The binder covers a mixed surface on its target, a bacterial acetyltransferase (GNAT) domain protein. On one side are a loop bearing a phenylalanine and a helix presenting a tryptophan among basic side chains. On the other, strands offer a hydrophobic patch bordered by charged residues.

The target sequence is: MLNLRRATEKDLLLLYDWANDSEVRKAAFNSRTIGMEDHSSWFLRKLTRSDSDIYIMEFENIPVGQIRFDEREERNSYLIDYSIDLKYRGKGFGSKIIELGMKAQMDKFRKDLEFIALVKNQNISSRKCFDKIGFRQDDRTEEFITYKYAGRYEK

The starting binder is a nanobody: QVQLVESGGGSVQAGGSLRLSCAASGYTDSIDIMGWFRQAPGKEREGVAALDVFTGSTYYADSVKGRFTVSLDNAKNTVYLQMNSLKPEDTALYYCAAGVSLSDFGLAPVVYKYWGQGTQVTVSA

This is the structural model for those sequences.
């Protein structure tokens, strides 16, 4: 039983620990360990901003991953950043959090949205998730692939 | 909204230096990353340098490493690009950009939400 909820300030330490996972750091623009003061300042600001939405996926009330949508084009296009807790990797939760997250984002705005993800070429598991969901490979460099998806709001 | 205004472009002889400035205004508290991009005639826009606003970490395209330095003055909400040892190949329209995601690939234009109008840099042989 999977449930998606919005992050709150109570998730600060959880998201700090997830962000500092070594595989997550390798996938990020800045691979250095994030300090608590920097994380706290950034996270608390992000919670109050209308241009970013952070969700927590729970499996049987246990947090297993996060997905964040950052606005690329006002209320129309969003960048995806997601991660799955190390203990829950390899169980199909990556595809699930992306699908549930996109639905939640479209439900919020009651409209079709574009979704964009950048994935390093060597991140095979993430590429498989986006390929499986049906993201189109819009562009590819020597370092990464840009994935795009035309989300359709239902209801 | 965030507005970005570049300045400092111009013409210089090869081997010379220029310093570009990008003043940010508006709702700048949402900015996580600042970057410089360039586009030469007949070429695609390419990432040059990027700076993580919180950590100060920098990233550079291979073609400019050791010659260009990106820096931030938080008090003025201004990012700089110091360009040394300029080559004719550096001739381009230079853009400042700002993004709202820490996990962005900093030299990928697609992750930047706000863009300046650009400032021309011309390097003579």
């Amino acid at each position: 039983m999977l449930n998606l909820r919005r992050a709150t300030e109570k998730d600060l330490l959880l998201l700090y620990d997830w962000a500092n996972d070594s595989e997550v750091r390798k996938a990020a623009f800045n691979s250095r360990t994030i300090g608590m003061e920097d994380h706290s300042s950034w996270f608390l600001r992000k919670l109050t901003r209308s241009d970013s939405d952070i969700y927590i996926m729970e499996f049987e009330n246990i947090p297993v991953g996060q997905i964040r949508f950052d606005e690329r084009e006002e209320r129309n296009s969003y960048l995806i950043d997601y991660s799955i807790d190390l203990k829950y990797r390899g169980k199909g939760f990556g595809s699930k959090i992306i699908e549930l997250g996109m639905k939640a984002q479209m439900d919020k705005f009651r409209k079709d949205l574009e979704f964009i993800a950048l994935v390093k070429n060597q991140n095979i598991s993430s590429r498989k998730c986006f390929d499986k969901i049906g993201f189109r490979q819009d562009d590819r460099t020597e370092e990464f692939i840009t994935y795009k998806y035309a989300g359709r709001y239902e209801k | 909204q965030v507005q970005l205004v570049e300045s400092g472009g111009g013409s210089v002889q090869a081997g010379g230096s220029l310093r570009l400035s990008c003043a940010a205004s508006g709702y700048t508290d949402s900015i996580d990353i600042m970057g410089w991009f360039r586009q030469a005639p007949g070429k695609e826009r390419e990432g040059v340098a990027a700076l993580d606003v919180f950590t100060g970490s920098t990233y550079y395209a291979d073609s400019v490493k050791g010659r260009f330095t990106v820096s931030l003055d938080n008090a003025k909400n201004t990012v700089y690009l110091q360009m040394n040892s300029l080559k004719p190949e550096d001739t381009a329209l230079y853009y400042c950009a700002a993004g709202v995601s820490l996990s962005d690939f900093g030299l990928a234009p697609v992750v930047y939400k706000y863009w300046g109008q650009g400032t021309q840099v011309t390097v003579s042989a």

All structures and outcomes here are computational predictions, and none comes from a binding assay. Numbering runs sequentially along each chain, not by an antibody scheme.

Of the nanobody's binding loops, CDR1 uses Asp32 to engage target Trp42 and Lys46, CDR2 rests Phe54 against the same helix, and CDR3 spreads Phe105 and Val110 over the patch around target Leu118. Each step makes swaps in the working design, the best nanobody so far.

The first step, Y27I with D29E, scores below the starting design. In CDR1, Ile27 gives up the tyrosine's faint contact with target Arg49, while the longer Glu29 brings its negative charge near target Asp51. Repulsion is a plausible cost, though the effects of the two swaps cannot be separated.

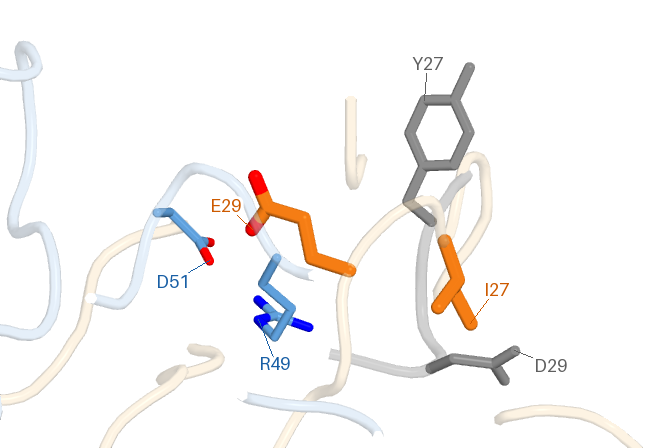
D29E and Y27I near target Arg49 and Asp51, with the old binder overlaid on the new pose (old side chains gray, new ones orange, target residues blue). Dashes in these pictures mark polar contacts in a single prediction; the discussion ignores those that don't recur across predictions.

D29A with S101V also scores below the start. Ala29 only grazes the target. In CDR3, Ser101 hydrogen-bonds to target Asp70, whereas valine lies against Asp70 and Leu79 with no hydroxyl to offer, probably a poor trade beside a carboxylate. Binder Asp32 and Phe54 also lose their hold on target Trp42.

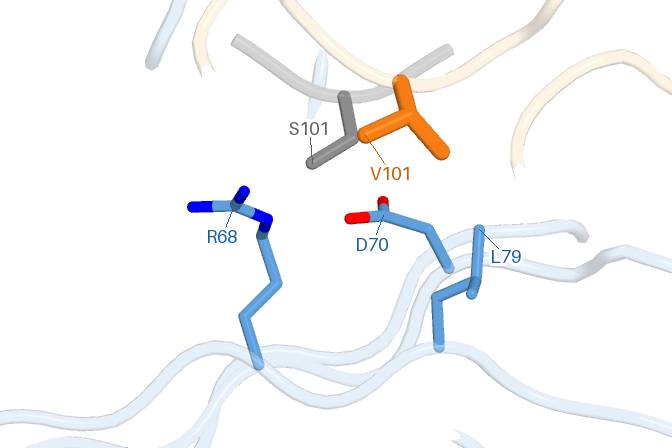
S101V beside target Arg68, Asp70 and Leu79.

Pairing Y59L with Y112L gives a variant that scores below the working design. CDR2's Tyr59 rests on target Phe29, but the smaller leucine finds no lasting partner, which may explain the drop. CDR3 position 112 brushes target Arg72 either way, and the hydrogen bond from binder Asp32 to target Trp42 disappears again.

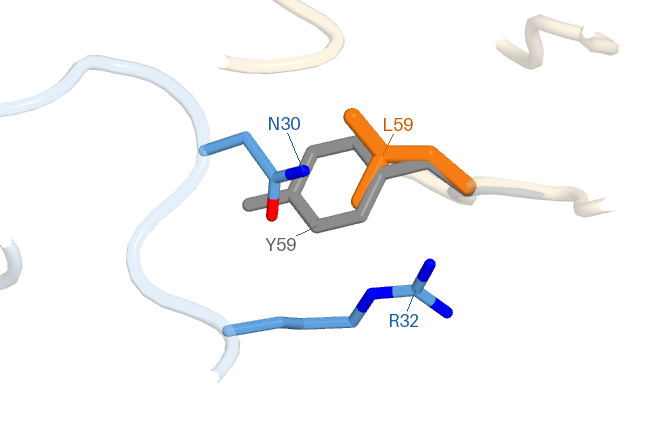
Y59L near target Asn30 and Arg32, with the old binder overlaid on the new pose.

Three CDR3 swaps, G106I, V110T and Y112K, together score far below the working design. The variant cannot be placed reliably on the target, so only the old contacts offer clues. Threonine would bring a hydroxyl to where Val110 meets the hydrophobic target residues Ile116 and Leu118, and replacing Gly106 may restrict the loop's shape.

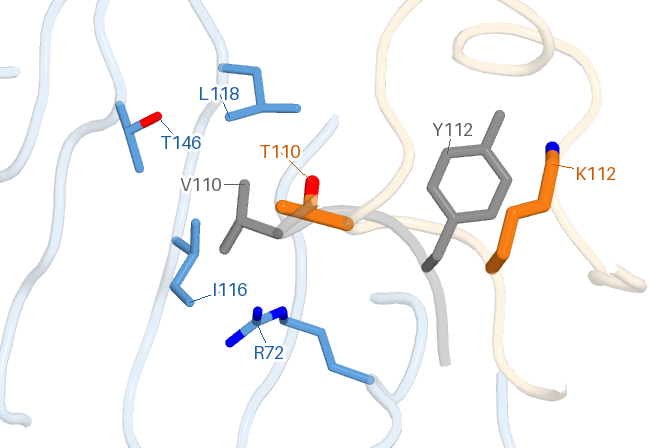
V110T and Y112K with target Arg72, Ile116, Leu118 and Thr146.

With S57R, A108W and Y112F, the nanobody scores far below the working design, and its position is again uncertain. Previously, CDR2's Ser57 hydrogen-bonds to target Asn30 and CDR3's Ala108 sits against target Phe144. Tryptophan may be too bulky for the alanine's place, or arginine unwelcome near target Arg32.

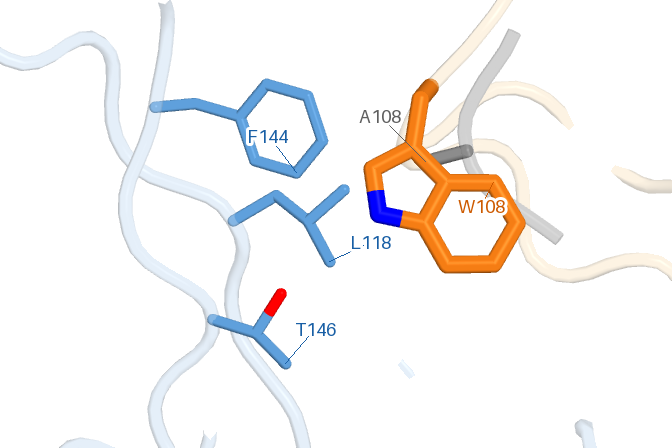
A108W near target Leu118, Phe144 and Thr146, with the variant overlaid on the earlier pose.

The next step combines D104E and V110I in CDR3 and scores above the start. Where Asp104 only skims target Phe29, the longer Glu104 lies against target Ala27, Ala28 and Phe29, despite nearing the like charge of target Asp81. Ile110 keeps valine's backbone hydrogen bond to target Arg72 and presents a slightly larger hydrophobic group to target Ile116 and Leu118. Either extension could improve the fit, and both enter the working design.

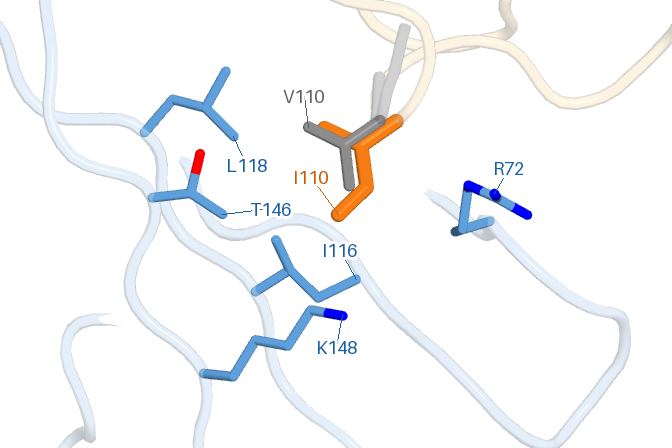
V110I among target Arg72, Ile116, Leu118, Thr146 and Lys148.

F105Q with K113R scores far below this new working design. Gln105 stays by target Leu118 and Phe144 and exchanges target Lys120 for Phe29, but a polar amide probably suits this patch less than an aromatic ring. Arg113 preserves CDR3's salt bridge to target Glu71. Farther away, binder Asp32 and Phe54 both let go of target Trp42.

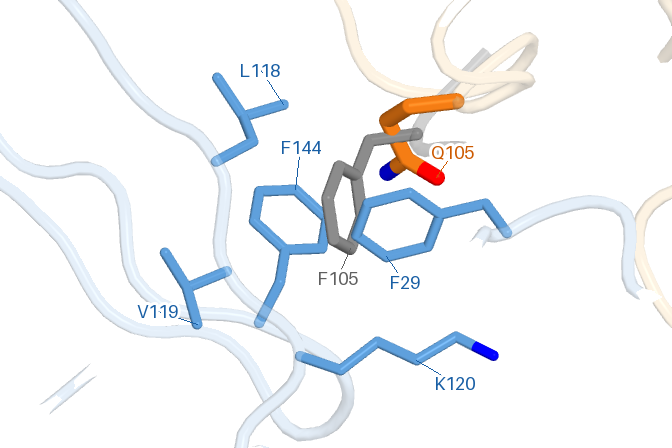
F105Q among target Phe29, Leu118, Lys120 and Phe144.

Swapping in F54I and Y112D yields a design that scores far below the working one, with no dependable placement. Isoleucine may fail to reproduce the flat face that Phe54 offers target Trp42 and Arg45. Tyr112 has little target contact, but an aspartate there could disturb CDR3 itself.

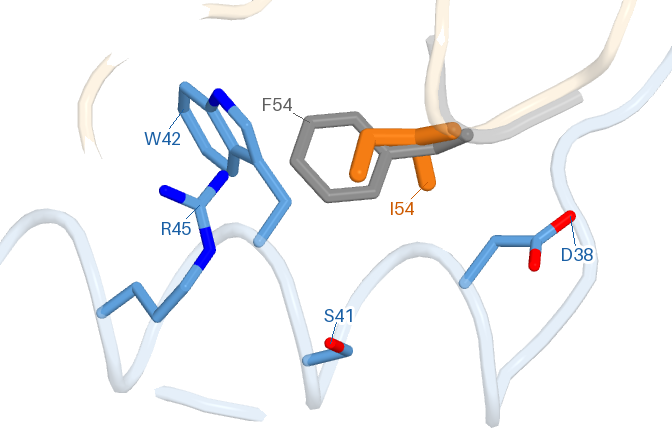
F54I near target Asp38, Ser41, Trp42 and Arg45, with the variant overlaid on the earlier pose.

D29S and V111F together score far below the working design. Ser29 lacks the backbone hydrogen bond that Asp29 now makes to target Arg45. In CDR3, Val111 touches target Leu79 and Leu118, while Phe111 meets target Leu79 and Phe29. The whole binder shifts, perhaps to fit the ring, gaining salt bridges to target Arg45 and Arg49 but losing contacts with target Trp42 and Asn30.

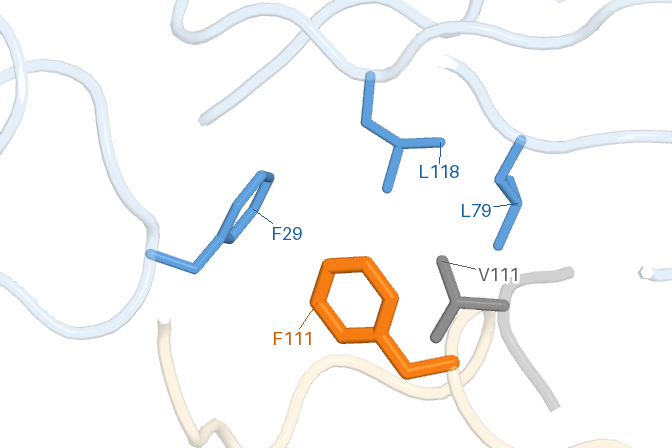
V111F beside target Phe29, Leu79 and Leu118.

The combination of Y27M, D29E and Y112F scores far below the working design. Met27 and Phe112 shed marginal contacts, Glu29 loses the backbone hydrogen bond to target Arg45, and binder Phe105 leaves target Lys120. These modest changes do not readily explain so large a drop.

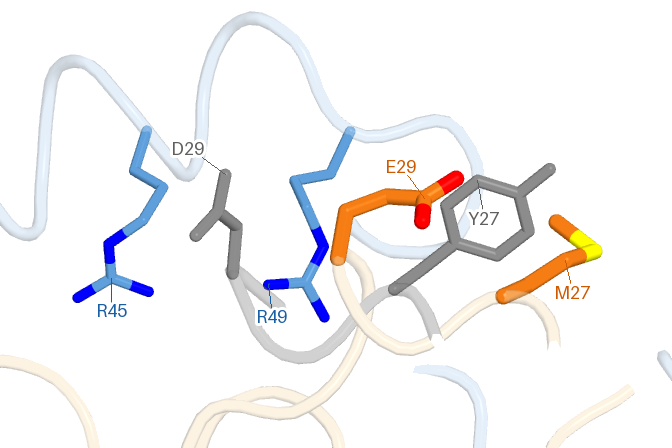
D29E and Y27M near target Arg45 and Arg49.

Next come Y59R, Y112W and K113Y, which score far below the working design and leave no trustworthy model of the complex. Tyrosine cannot replace the salt bridge from Lys113 to target Glu71. The step also removes Tyr59, which leans on target Phe29 and hydrogen-bonds to target Glu143. Either loss could contribute.

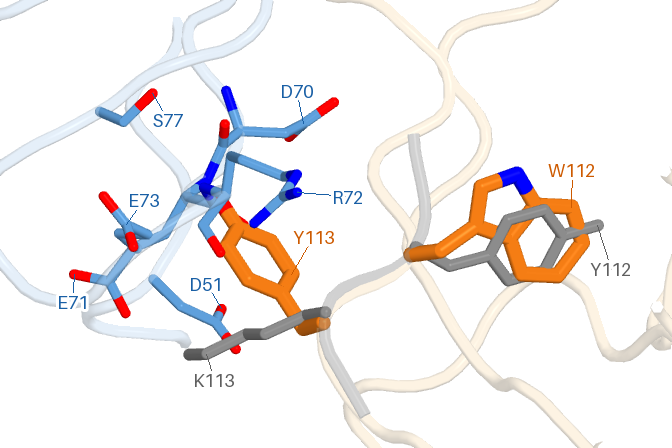
K113Y and Y112W near target Asp70, Glu71 and Arg72, with the variant overlaid on the earlier pose.

A50G with F105P scores below the working design. Gly50 in CDR2 gives up a slight touch on target Phe29. Pro105 meets target Phe29, Leu118 and Phe144 but no longer reaches Lys120, and binder Glu104 slips off target Phe29. Although nonpolar, proline probably fills the patch less well than phenylalanine.

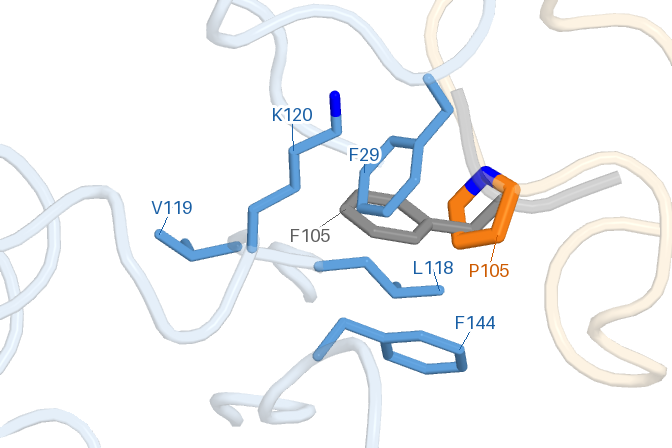
F105P among target Phe29, Leu118, Lys120 and Phe144.

A variant carrying I31K and F105R scores far below the working design and has no reliable position on the target. CDR1's Ile31 makes only glancing contact with target Arg45. Arg105 would put a positive charge on the hydrophobic patch beside target Lys120, a likely mismatch, though Lys31 may also contribute.

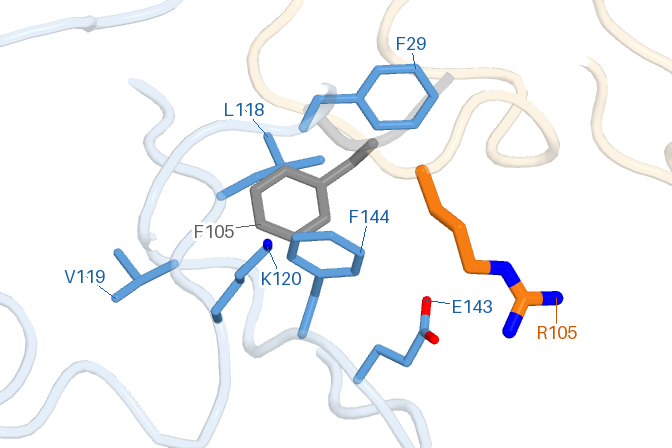
F105R with target Phe29, Leu118, Lys120, Glu143 and Phe144.

T55D, E104D and A108V score about level with the working design, which stays unchanged. CDR2 position 55 remains loosely near target Asn30 and Asp38. Asp104 loses target Ala27 but hydrogen-bonds to the backbone of target Phe29, while Val108 reaches target Leu118 as well as Phe144. Small gains and losses may cancel.

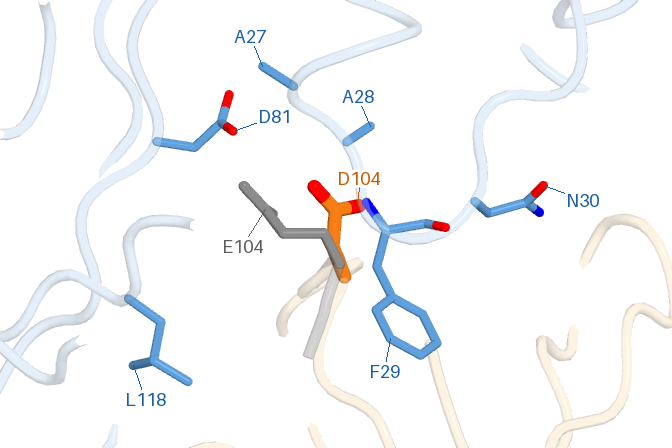
E104D near target Ala27, Ala28, Phe29 and Asp81.

With D29N, T55S and V100P, the nanobody scores above the working design. Asn29 and CDR3's Pro100 keep their backbone hydrogen bonds to target Arg45 and Lys46 respectively, and both now bond to target Arg49 too. Ser55 settles against target Asp38, binder Phe54 reaches target Ser41, and binder Asp32 trades a salt bridge with target Arg45 for one with Arg49. Proline may steady a suitable loop shape, but no swap is tested alone. All three are carried forward.

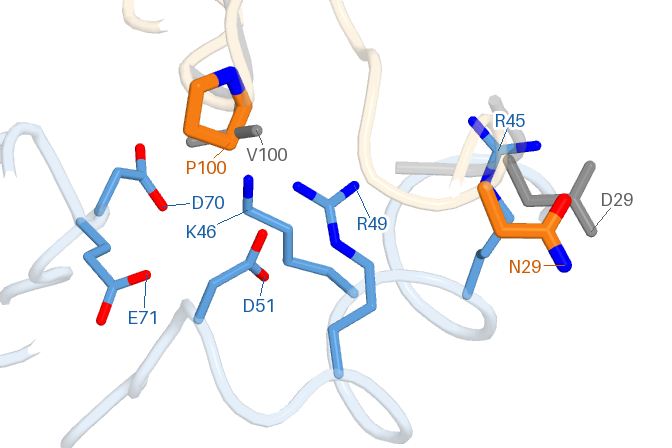
V100P and D29N near target Arg45, Lys46, Arg49 and Asp51.

Two CDR2 swaps, D52N and S57W, score above that design, and both are kept. Position 52 has no stable target contact before or after. Ser57 hydrogen-bonds to target Asn30 and Arg32, whereas Trp57 lies across both and extends over target Thr33 and Ile34. This broad coverage plausibly outweighs the lost bonds, although Asn52 could help indirectly. Elsewhere, binder Pro100 gains contact with target Asp51 and binder Phe105 with target Phe29, while binder Val111 leaves target Leu118.

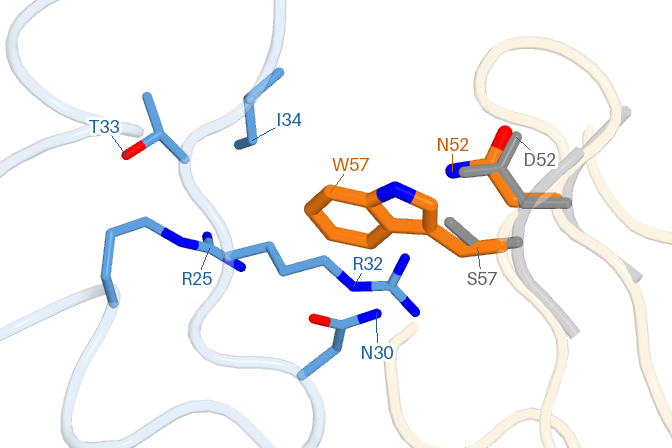
S57W and D52N near target Asn30, Arg32, Thr33 and Ile34.

The best design overall thus carries D29N, D52N, T55S, S57W, V100P, D104E and V110I. It scores far above the start, and its interface is predicted with confidence.

Its sequence is: QVQLVESGGGSVQAGGSLRLSCAASGYTNSIDIMGWFRQAPGKEREGVAALNVFSGWTYYADSVKGRFTVSLDNAKNTVYLQMNSLKPEDTALYYCAAGPSLSEFGLAPIVYKYWGQGTQVTVSA

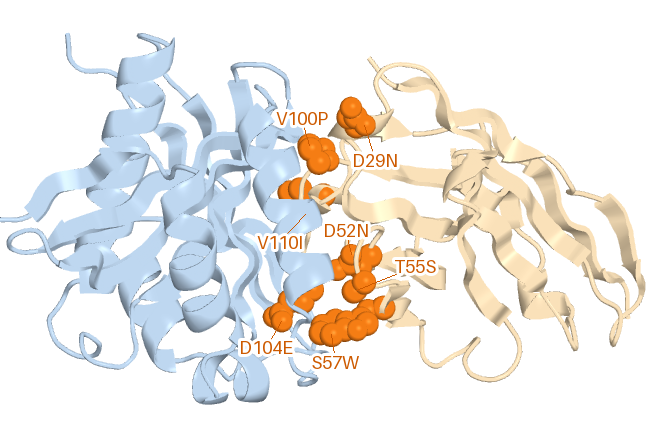
The whole final complex, with the target pale blue, the binder pale orange and the side chains that differ from the start as orange spheres.

Against this target, the predictions favor aromatic side chains at three binder positions: Phe54 on the helix at target Trp42, Trp57 along the target loop from Asn30 to Ile34, and Phe105 on the patch around target Leu118 and Phe144. Aliphatic residues complete that patch, with isoleucine at binder position 110 and a small side chain at 108.

Around these, they favor matched polar partners. Binder Asp32 pairs with target Lys46 and Arg49 and hydrogen-bonds to target Trp42, and every variant seen to lose that bond scores lower. Binder Ser101 offers a hydroxyl to target Asp70, binder Lys113 a positive charge to target Glu71, and binder Glu104 a negative charge to target Lys120, though aspartate also appears tolerated at 104. The binder backbone at Asn29 and Pro100 engages target Arg49.

The predictions disfavor polar or charged side chains at binder positions 105 and 110, bulky rings at 108 and 111, glutamate at 29, and loss of the aromatic rings at 54, 59 or 105. Because every step combines swaps, each of these preferences remains an inference.